# A nanobody against dihydropteroate synthase

A phenylalanine on a β-strand of dihydropteroate synthase, an enzyme of bacterial folate synthesis, offers a binder both an aromatic ring to lean on and a backbone to pair with. Beside it lies a helix bearing positive charges.

The target sequence, from Enterobacteriaceae: IQGKGIVNSISMKEGVDAFIHHAKLLRRYGAAVVVMAFDEQGQADTRARKIEICRRAYKILTGEVGFPAEDIIFDLNIFAVATGIE

The starting nanobody: QVQLVESGGGLVQTGGSLRLSCAASGRDFGSLYFGWFRQAPGKEREFVSSINEIVDKTFYANSVKGRFTISRDNAKNTVYLQMNSLKAEDTAVYYCAAVLLFRVRQYRPEEYDYWGQGTQVTVSS

In silico complex, binder last:
């Protein structure tokens, strides 16, 4: 990810209210944002959970927050588990 | 590290059909955004189609809309491009491409990090 106009990252890890608050701030600054597949119960580690969490985040961002869809970047990576031995 | 291998190309007559496959290996298939590109002789690589599971949408270049269908099979770690009603202008090398960090729609080649070696599609009269 390049440039000072992209924030990496936000998620629902700390709850929806915090997520909305941070997203509204980023929207005011015109930033693009990387959204990670975390919800209040932790990081998603299945494909179904990743999709569900990111869909929920997308709906909140484009709906209640009014975040431009083109500025939303999805990150569905599983870091430590996926790399194993590396 | 992601490896992409395209297959299904070949010689076909105008009006015919082909189904291209892109087998992905290495990293988590379910975390990737996939697209198809093509490059005809003397032209730049151009966007053909892409699929975004998060927003449940598929995207197509205007030149192929209604004739081509992109799909993915997560159980087989494979992305497909069904090409119907083929025309001479569809002749090109077709490339599968993938990226881990993705927007709703990605249609520029520089937005993708992983590329297959391509498969030739030739449409003759």
């Amino acid at each position: 990810i390049q440039g000072k106009g992209i924030v990496n990252s936000i998620s629902m890890k700390e709850g929806v209210d915090a997520f909305i608050h941070h997203a509204k701030l980023l929207r005011r600054y015109g930033a693009a944002v990387v959204v990670m597949a975390f919800d209040e119960q932790g990081q998603a580690d299945t494909r179904a959970r990743k999709i569900e969490i990111c869909r929920r985040a997308y709906k909140i961002l484009t709906g209640e927050v009014g975040f431009p869809a083109e500025d939303i970047i999805f990150d569905l990576n599983i870091f430590a588990v996926a790399t194993g031995i590396e | 590290q992601v490896q992409l291998v395209e297959s299904g190309g070949g010689l076909v007559q105008t009006g015919g059909s082909l189904r291209l496959s892109c087998a992905a290996s290495g990293r988590d298939f379910g975390s990737l955004y996939f697209g198809w590109f093509r490059q005809a002789p003397g032209k730049e690589r151009e966007f053909v189609s892409s699929i975004n599971e998060i927003v449940d949408k598929t995207f197509y270049a205007n030149s192929v809309k209604g004739r081509f269908t992109i799909s993915r099979d997560n159980a087989k770690n494979t992305v497909y491009l069904q090409m119907n009603s083929l025309k001479a202008e569809d002749t090109a090398v077709y490339y599968c491409a993938a990226v881990l960090l993705f927007r709703v729609r990605q249609y520029r080649p520089e937005e993708y990090d992983y590329w297959g070696q391509g498969t030739q599609v030739t449409v003759s009269s």

Numbering runs sequentially along each chain, with no antibody scheme. Every structure and outcome here comes from prediction, and none from an assay.

That phenylalanine is target F74, and the helix carries R47, K50, I51, C54, R55 and Y58. All changes are in the binder. Each mutant is built on and compared with the baseline, the best design so far.

## The three loops against helix and strand

The first mutant combines D28Q, F102R and V104I. Binder D28 forms a salt bridge with target K50, F102 pairs backbones with target F74 while lying against F74 and L76, and V104 touches target Y58 and A69. The calculation strongly disfavors the mutant and yields no reliable pose. Losing a charge pair and putting arginine on a hydrophobic patch are both plausible causes.

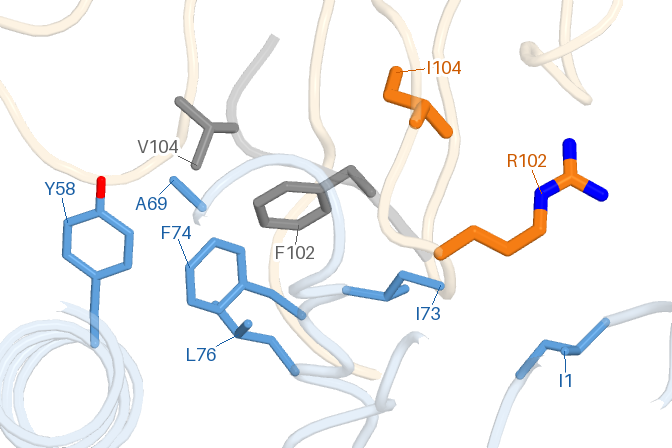
F102R and V104I overlaid on the baseline pose near target Y58, A69, F74 and L76, with old side chains gray, new ones orange and target residues blue. Here and below, any dashes link polar atoms that lie close in one sampled model; the text counts only contacts that most of the models share.

Next come E53Y, V55H and R103Y. Binder E53 forms a salt bridge with target R47, V55 rests on target Y58, and R103 lies along target I73 and hydrogen-bonds to the E70 backbone. This mutant is predicted to bind far more weakly. No dependable structure emerges, though the rings may be poor substitutes for flexible, charged side chains.

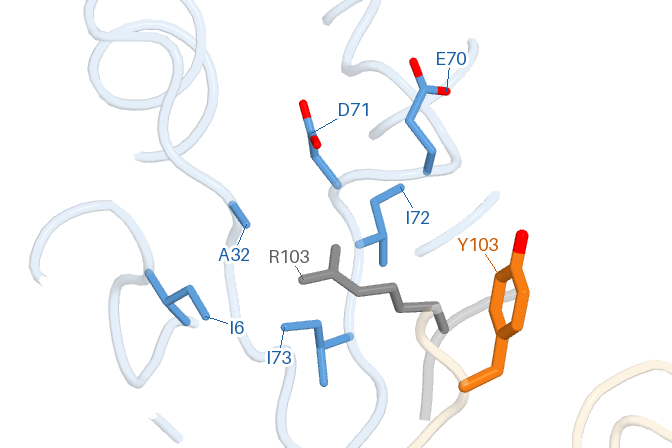
R103Y overlaid on the baseline pose beside target E70, D71 and I73.

S31G, E53A, L101V and V104T each shrink a side chain or make it more polar. Binder S31 hydrogen-bonds to target K50 and the L76 backbone, L101 covers target I73 and D75, and E53 and V104 meet target R47 and Y58. The predicted effect is strongly negative. G31 only grazes L76, A53 lacks the salt bridge, V101 misses I73, and T104 trades its packing for a hydrogen bond to the A69 backbone. Binder I54 also loses L76, so the damage probably accumulates.

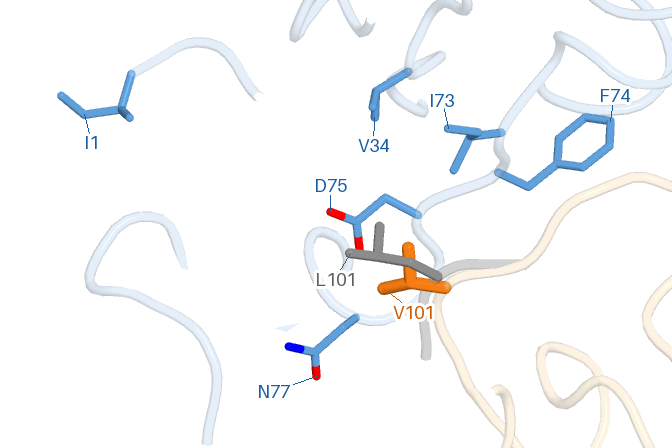
L101V beside target I73, F74 and D75.

Another mutant carries I54Y, L101W, F102W and R103I. Binder I54 nestles among target I51, C54, R55, F74 and L76, while the other three follow the strand around I73 and F74. It underperforms badly in silico, with no trustworthy pose. Three enlarged side chains may overcrowd the site.

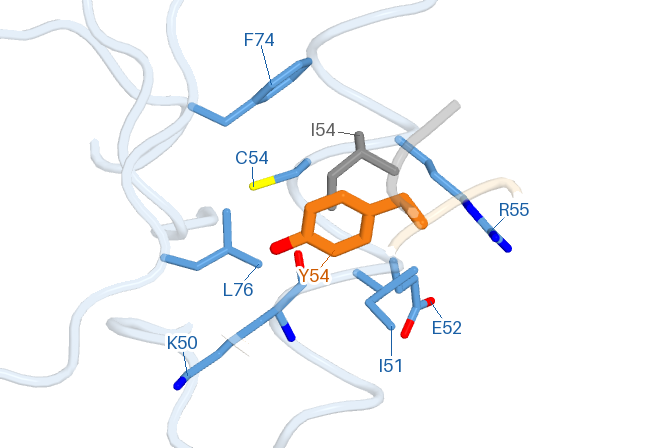
I54Y overlaid on the baseline pose among target I51, C54, R55, F74 and L76.

I54Y also appears with L100F and V104A. Binder I54 sits between helix and strand, L100 touches target N77, and V104 touches Y58 and A69. Again the calculation is strongly unfavorable and the placement uncertain. Tyrosine may be too large for position 54, although it is never tested alone.

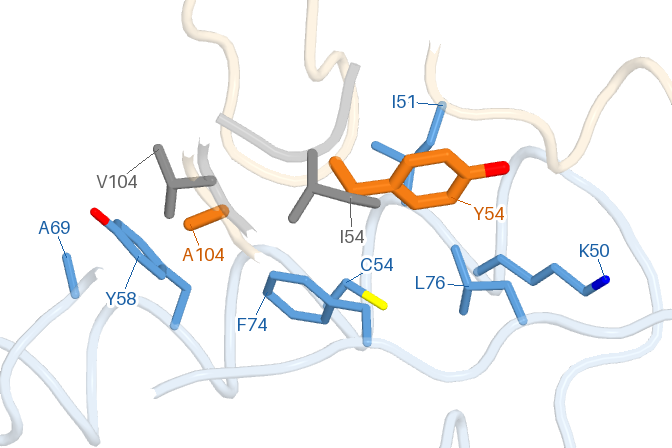
I54Y and V104A with target I51, C54, Y58, A69 and F74.

G30D, S31L and N52R alter CDR1 and CDR2. Binder G30 brushes target R47 and L76, S31 bonds to K50 and the L76 backbone, and N52 just reaches F74. Predicted binding is much weaker, and no pose can be trusted. Leucine cannot replace serine's hydroxyl, and arginine adds charge near a positive helix; either could contribute.

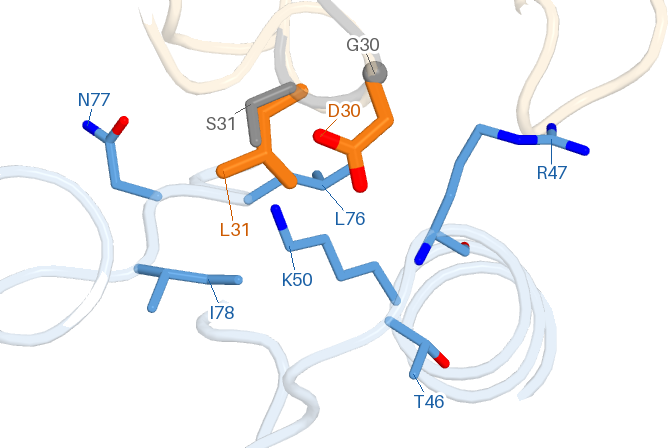
S31L and G30D overlaid on the baseline pose near target R47, K50 and L76.

V55G, L100I, R103Y and V104D change the binder residues touching target Y58, N77, I73 and A69, respectively. The mutant is heavily disfavored by the calculation, which settles on no convincing complex. Glycine removes a packing side chain, and aspartate brings negative charge toward target E70 and D71, but the causes cannot be separated.

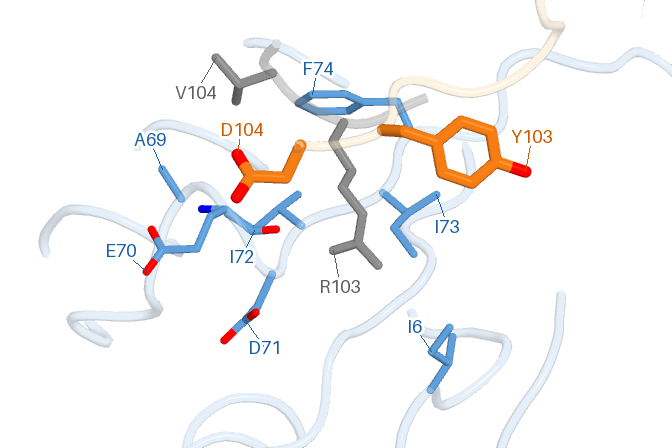
R103Y and V104D overlaid on the baseline pose near target A69, E70, D71 and I73.

## Target R47 and the strand across from it

E53W alone replaces the binder glutamate paired with target R47. The mutant is predicted to bind more weakly. W53 keeps the backbone hydrogen bond to target R55 and reaches I51 and L76, but the salt bridge disappears and binder I54 loses I51. The added hydrophobic contact apparently does not repay these losses.

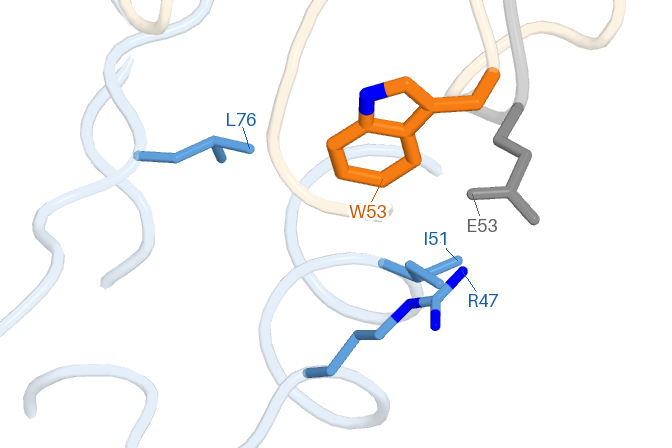
E53W beside target R47, I51 and L76.

G30D alone gives a side chain to the binder glycine that skims target R47 and L76. It outperforms the baseline in silico and is carried forward. D30 lies against R47, and although no salt bridge is modelled, a carboxylate should suit this positive neighborhood. The earlier result with G30D therefore probably reflects S31L, N52R or their combination.

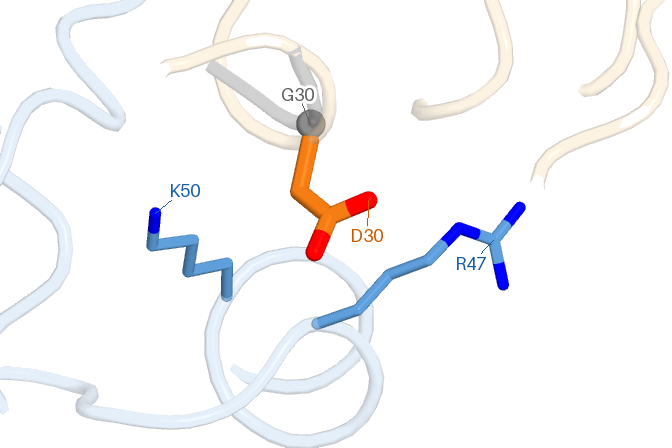
G30D near target R47 and K50.

L100I reshapes a binder leucine that now only skirts target F74, D75 and N77. The predicted effect is neutral, so the baseline stands. Isoleucine makes the same faint contacts, while binder L101 loses target I73. This peripheral position seems indifferent to the branching.

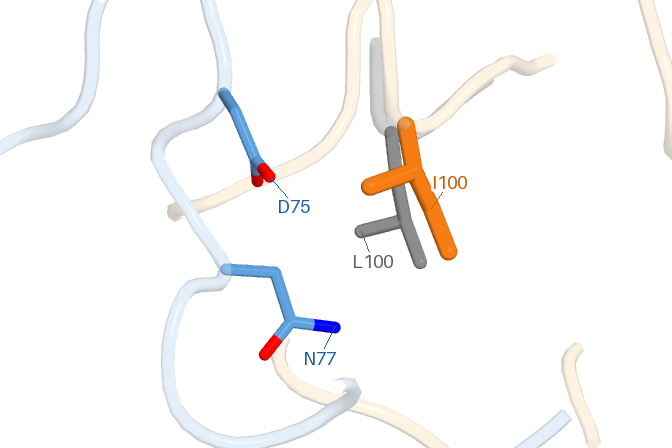
L100I near target D75 and N77.

E53F puts a phenyl ring in place of the binder glutamate that pairs with target R47. The calculation disfavors it. F53 touches target I51 and binder D56 gains a salt bridge with R55, but the R47 pair is gone and binder I54 loses its packing against R55. Two isolated aromatic changes now suggest that position 53 is better served by an acid.

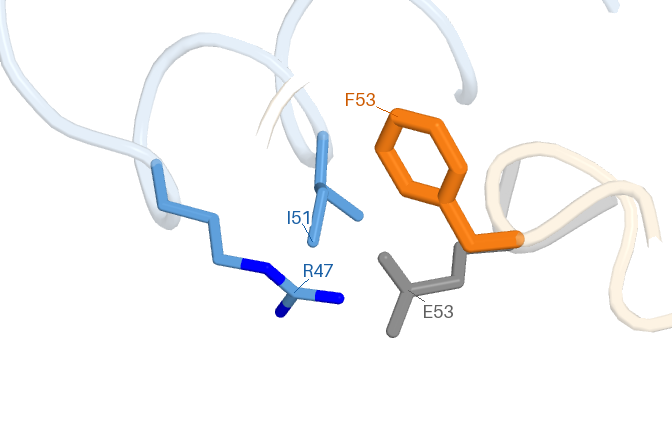
E53F beside target R47 and I51.

D30L, S31H, N52S and L101I come together. Binder D30 rests on target R47, S31 bonds to K50, N52 lightly meets F74, and L101 covers target V34, I73 and D75. The mutant underperforms by a wide margin in silico, leaving its pose unresolved. Losing the acid and enlarging residue 31 are possible reasons.

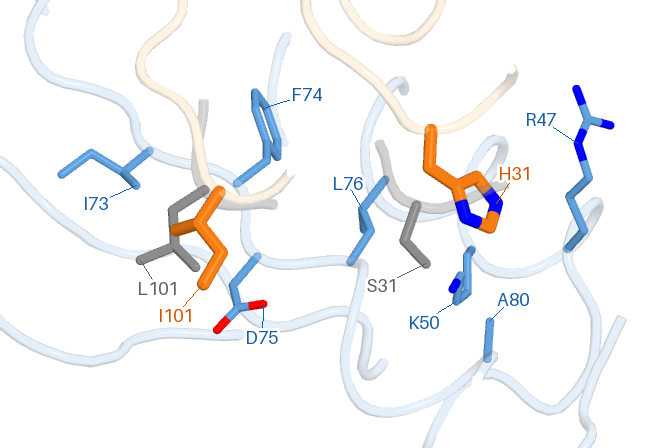
L101I and S31H with target K50, I73, D75 and L76.

D30I, R103P and V104F replace binder residues that touch target R47, the E70 and I73 region, and Y58, respectively. The predicted effect is sharply negative, with no credible pose. Besides the loss of the acid, proline may distort CDR3 just after its backbone pairing with the target.

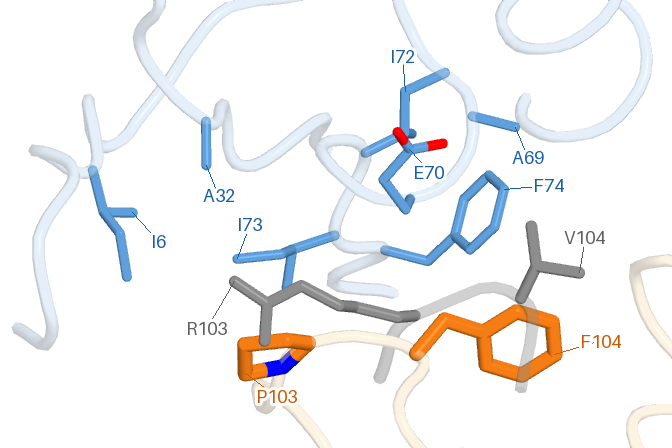
V104F and R103P overlaid on the baseline pose near target A69, E70 and I73.

## CDR1 and the neighboring loops

D30G, S31D, Y33H and Y107P shift the CDR1 acid along by one place and alter two tyrosines without lasting target contacts. Binder D30 touches target R47, and S31 bonds to K50 and L76. Weaker binding is predicted. D31 forms a salt bridge with K50 and G30 a backbone hydrogen bond to R47, but binder I54 loses its packing against R55. The acid may be less useful here, or the tyrosines may support the loops.

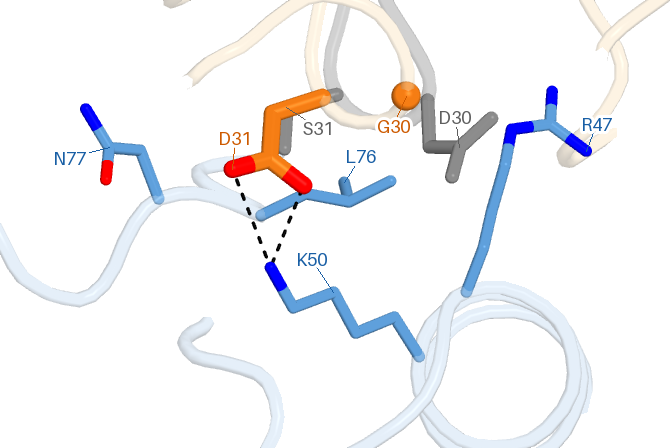
S31D and D30G near target R47, K50, L76 and N77.

The next mutant carries L32A, F34Y, I54V and D56E. Binder L32 and F34 have no persistent target contact, I54 lies between helix and strand, and D56 scarcely reaches target R55. It is favored by the calculation and becomes the baseline. E56 lies along R55 and forms a salt bridge, while V54 keeps isoleucine's contacts except I51. Binder D30 gains a salt bridge with K50 and a backbone hydrogen bond to R47. Glutamate's longer reach is a plausible explanation, but no change is isolated.

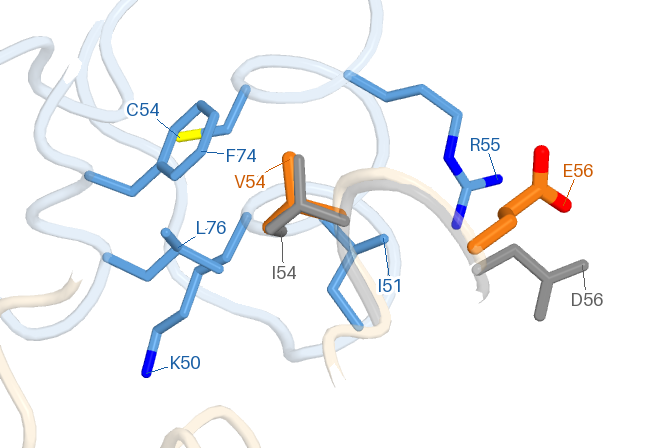
I54V and D56E with target C54, R55, F74 and L76.

D30G and S31D are then combined with V54I. Binder D30 engages target R47 and K50, S31 touches L76 and bonds to N77, and V54 sits against C54, R55, F74 and L76. The mutant underperforms in silico. I54 reproduces valine's contacts and D31 takes over the K50 salt bridge, but G30 keeps only its backbone bond to R47, and binder D28 loses N77. Both mutants that shift the acid thus suggest it fits better at 30.

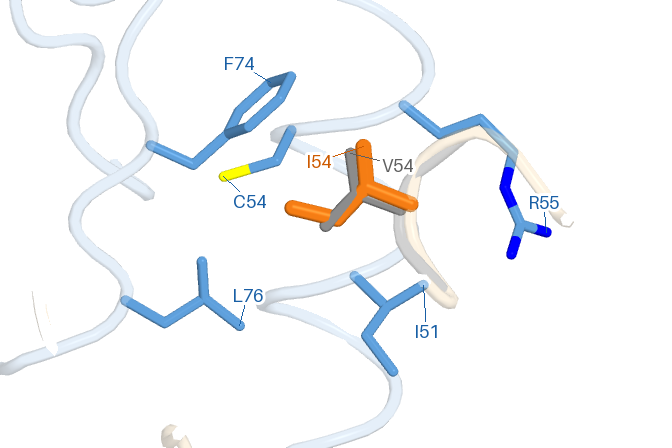
V54I among target I51, C54, R55, F74 and L76.

In F29V, V99P and L100V, only binder L100 starts with a steady contact, to target N77. The mutant is predicted to bind more tightly, and all three changes are kept. V100 merely brushes F74, and V29 and P99 make no stable contact. CDR1 rearranges its contacts: binder A32 meets target I51, and S31 gives up L76 and N77 while taking over D30's backbone bond to R47. These exchanges do not clearly explain the gain, which may come from loop shape.

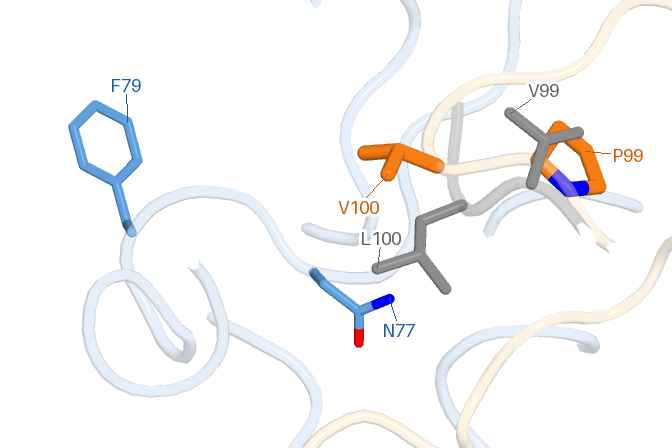
L100V and V99P near target N77 and F79.

D30R, V100T and Y114P alter the binder acid that engages target R47 and K50, a valine just reaching F74, and a tyrosine with no steady contact. The predicted effect is negative. R30 touches target N77 instead, T100 makes a backbone hydrogen bond with N77, and binder L101 loses I73. Charge reversal beside R47 and K50 is a likely cost, though the other changes may contribute.

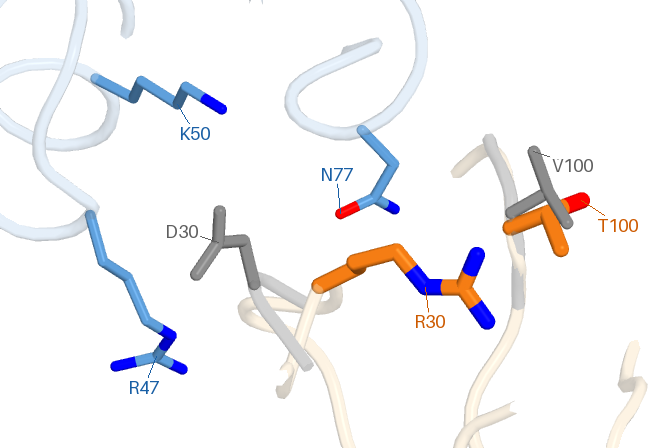
D30R and V100T near target R47, K50 and N77.

## The assembled interface

The best design carries F29V, G30D, L32A, F34Y, I54V, D56E, V99P and L100V. Its interface is confidently modelled, and it is predicted to bind far more tightly than the starting nanobody.

Its sequence: QVQLVESGGGLVQTGGSLRLSCAASGRDVDSAYYGWFRQAPGKEREFVSSINEVVEKTFYANSVKGRFTISRDNAKNTVYLQMNSLKAEDTAVYYCAAPVLFRVRQYRPEEYDYWGQGTQVTVSS

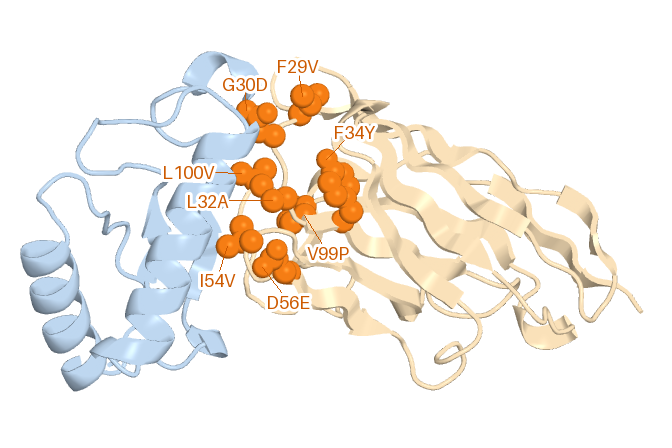
The final complex, with the target pale blue, the binder pale orange and side chains that differ from the start as orange spheres.

The predictions favor acids facing the target's positive helix: binder D30 at R47 and K50, E53 at R47, and E56 at R55. Single changes support the first two, whereas E56 is supported only in combination. Small residues at binder 31 and 32 approach the same helix.

Compact aliphatic side chains suit binder 54, between target C54 and F74, and binder 55 and 104, against target Y58. Along the strand, the favored designs retain L101 over target I73, F102 paired with F74, and R103 reaching the E70 backbone, though none is tested alone.

The calculations argue against aromatic rings at 53 and, less directly, against removing or reversing the charge at 30, enlarging 31 or 54, or replacing several strand contacts at once.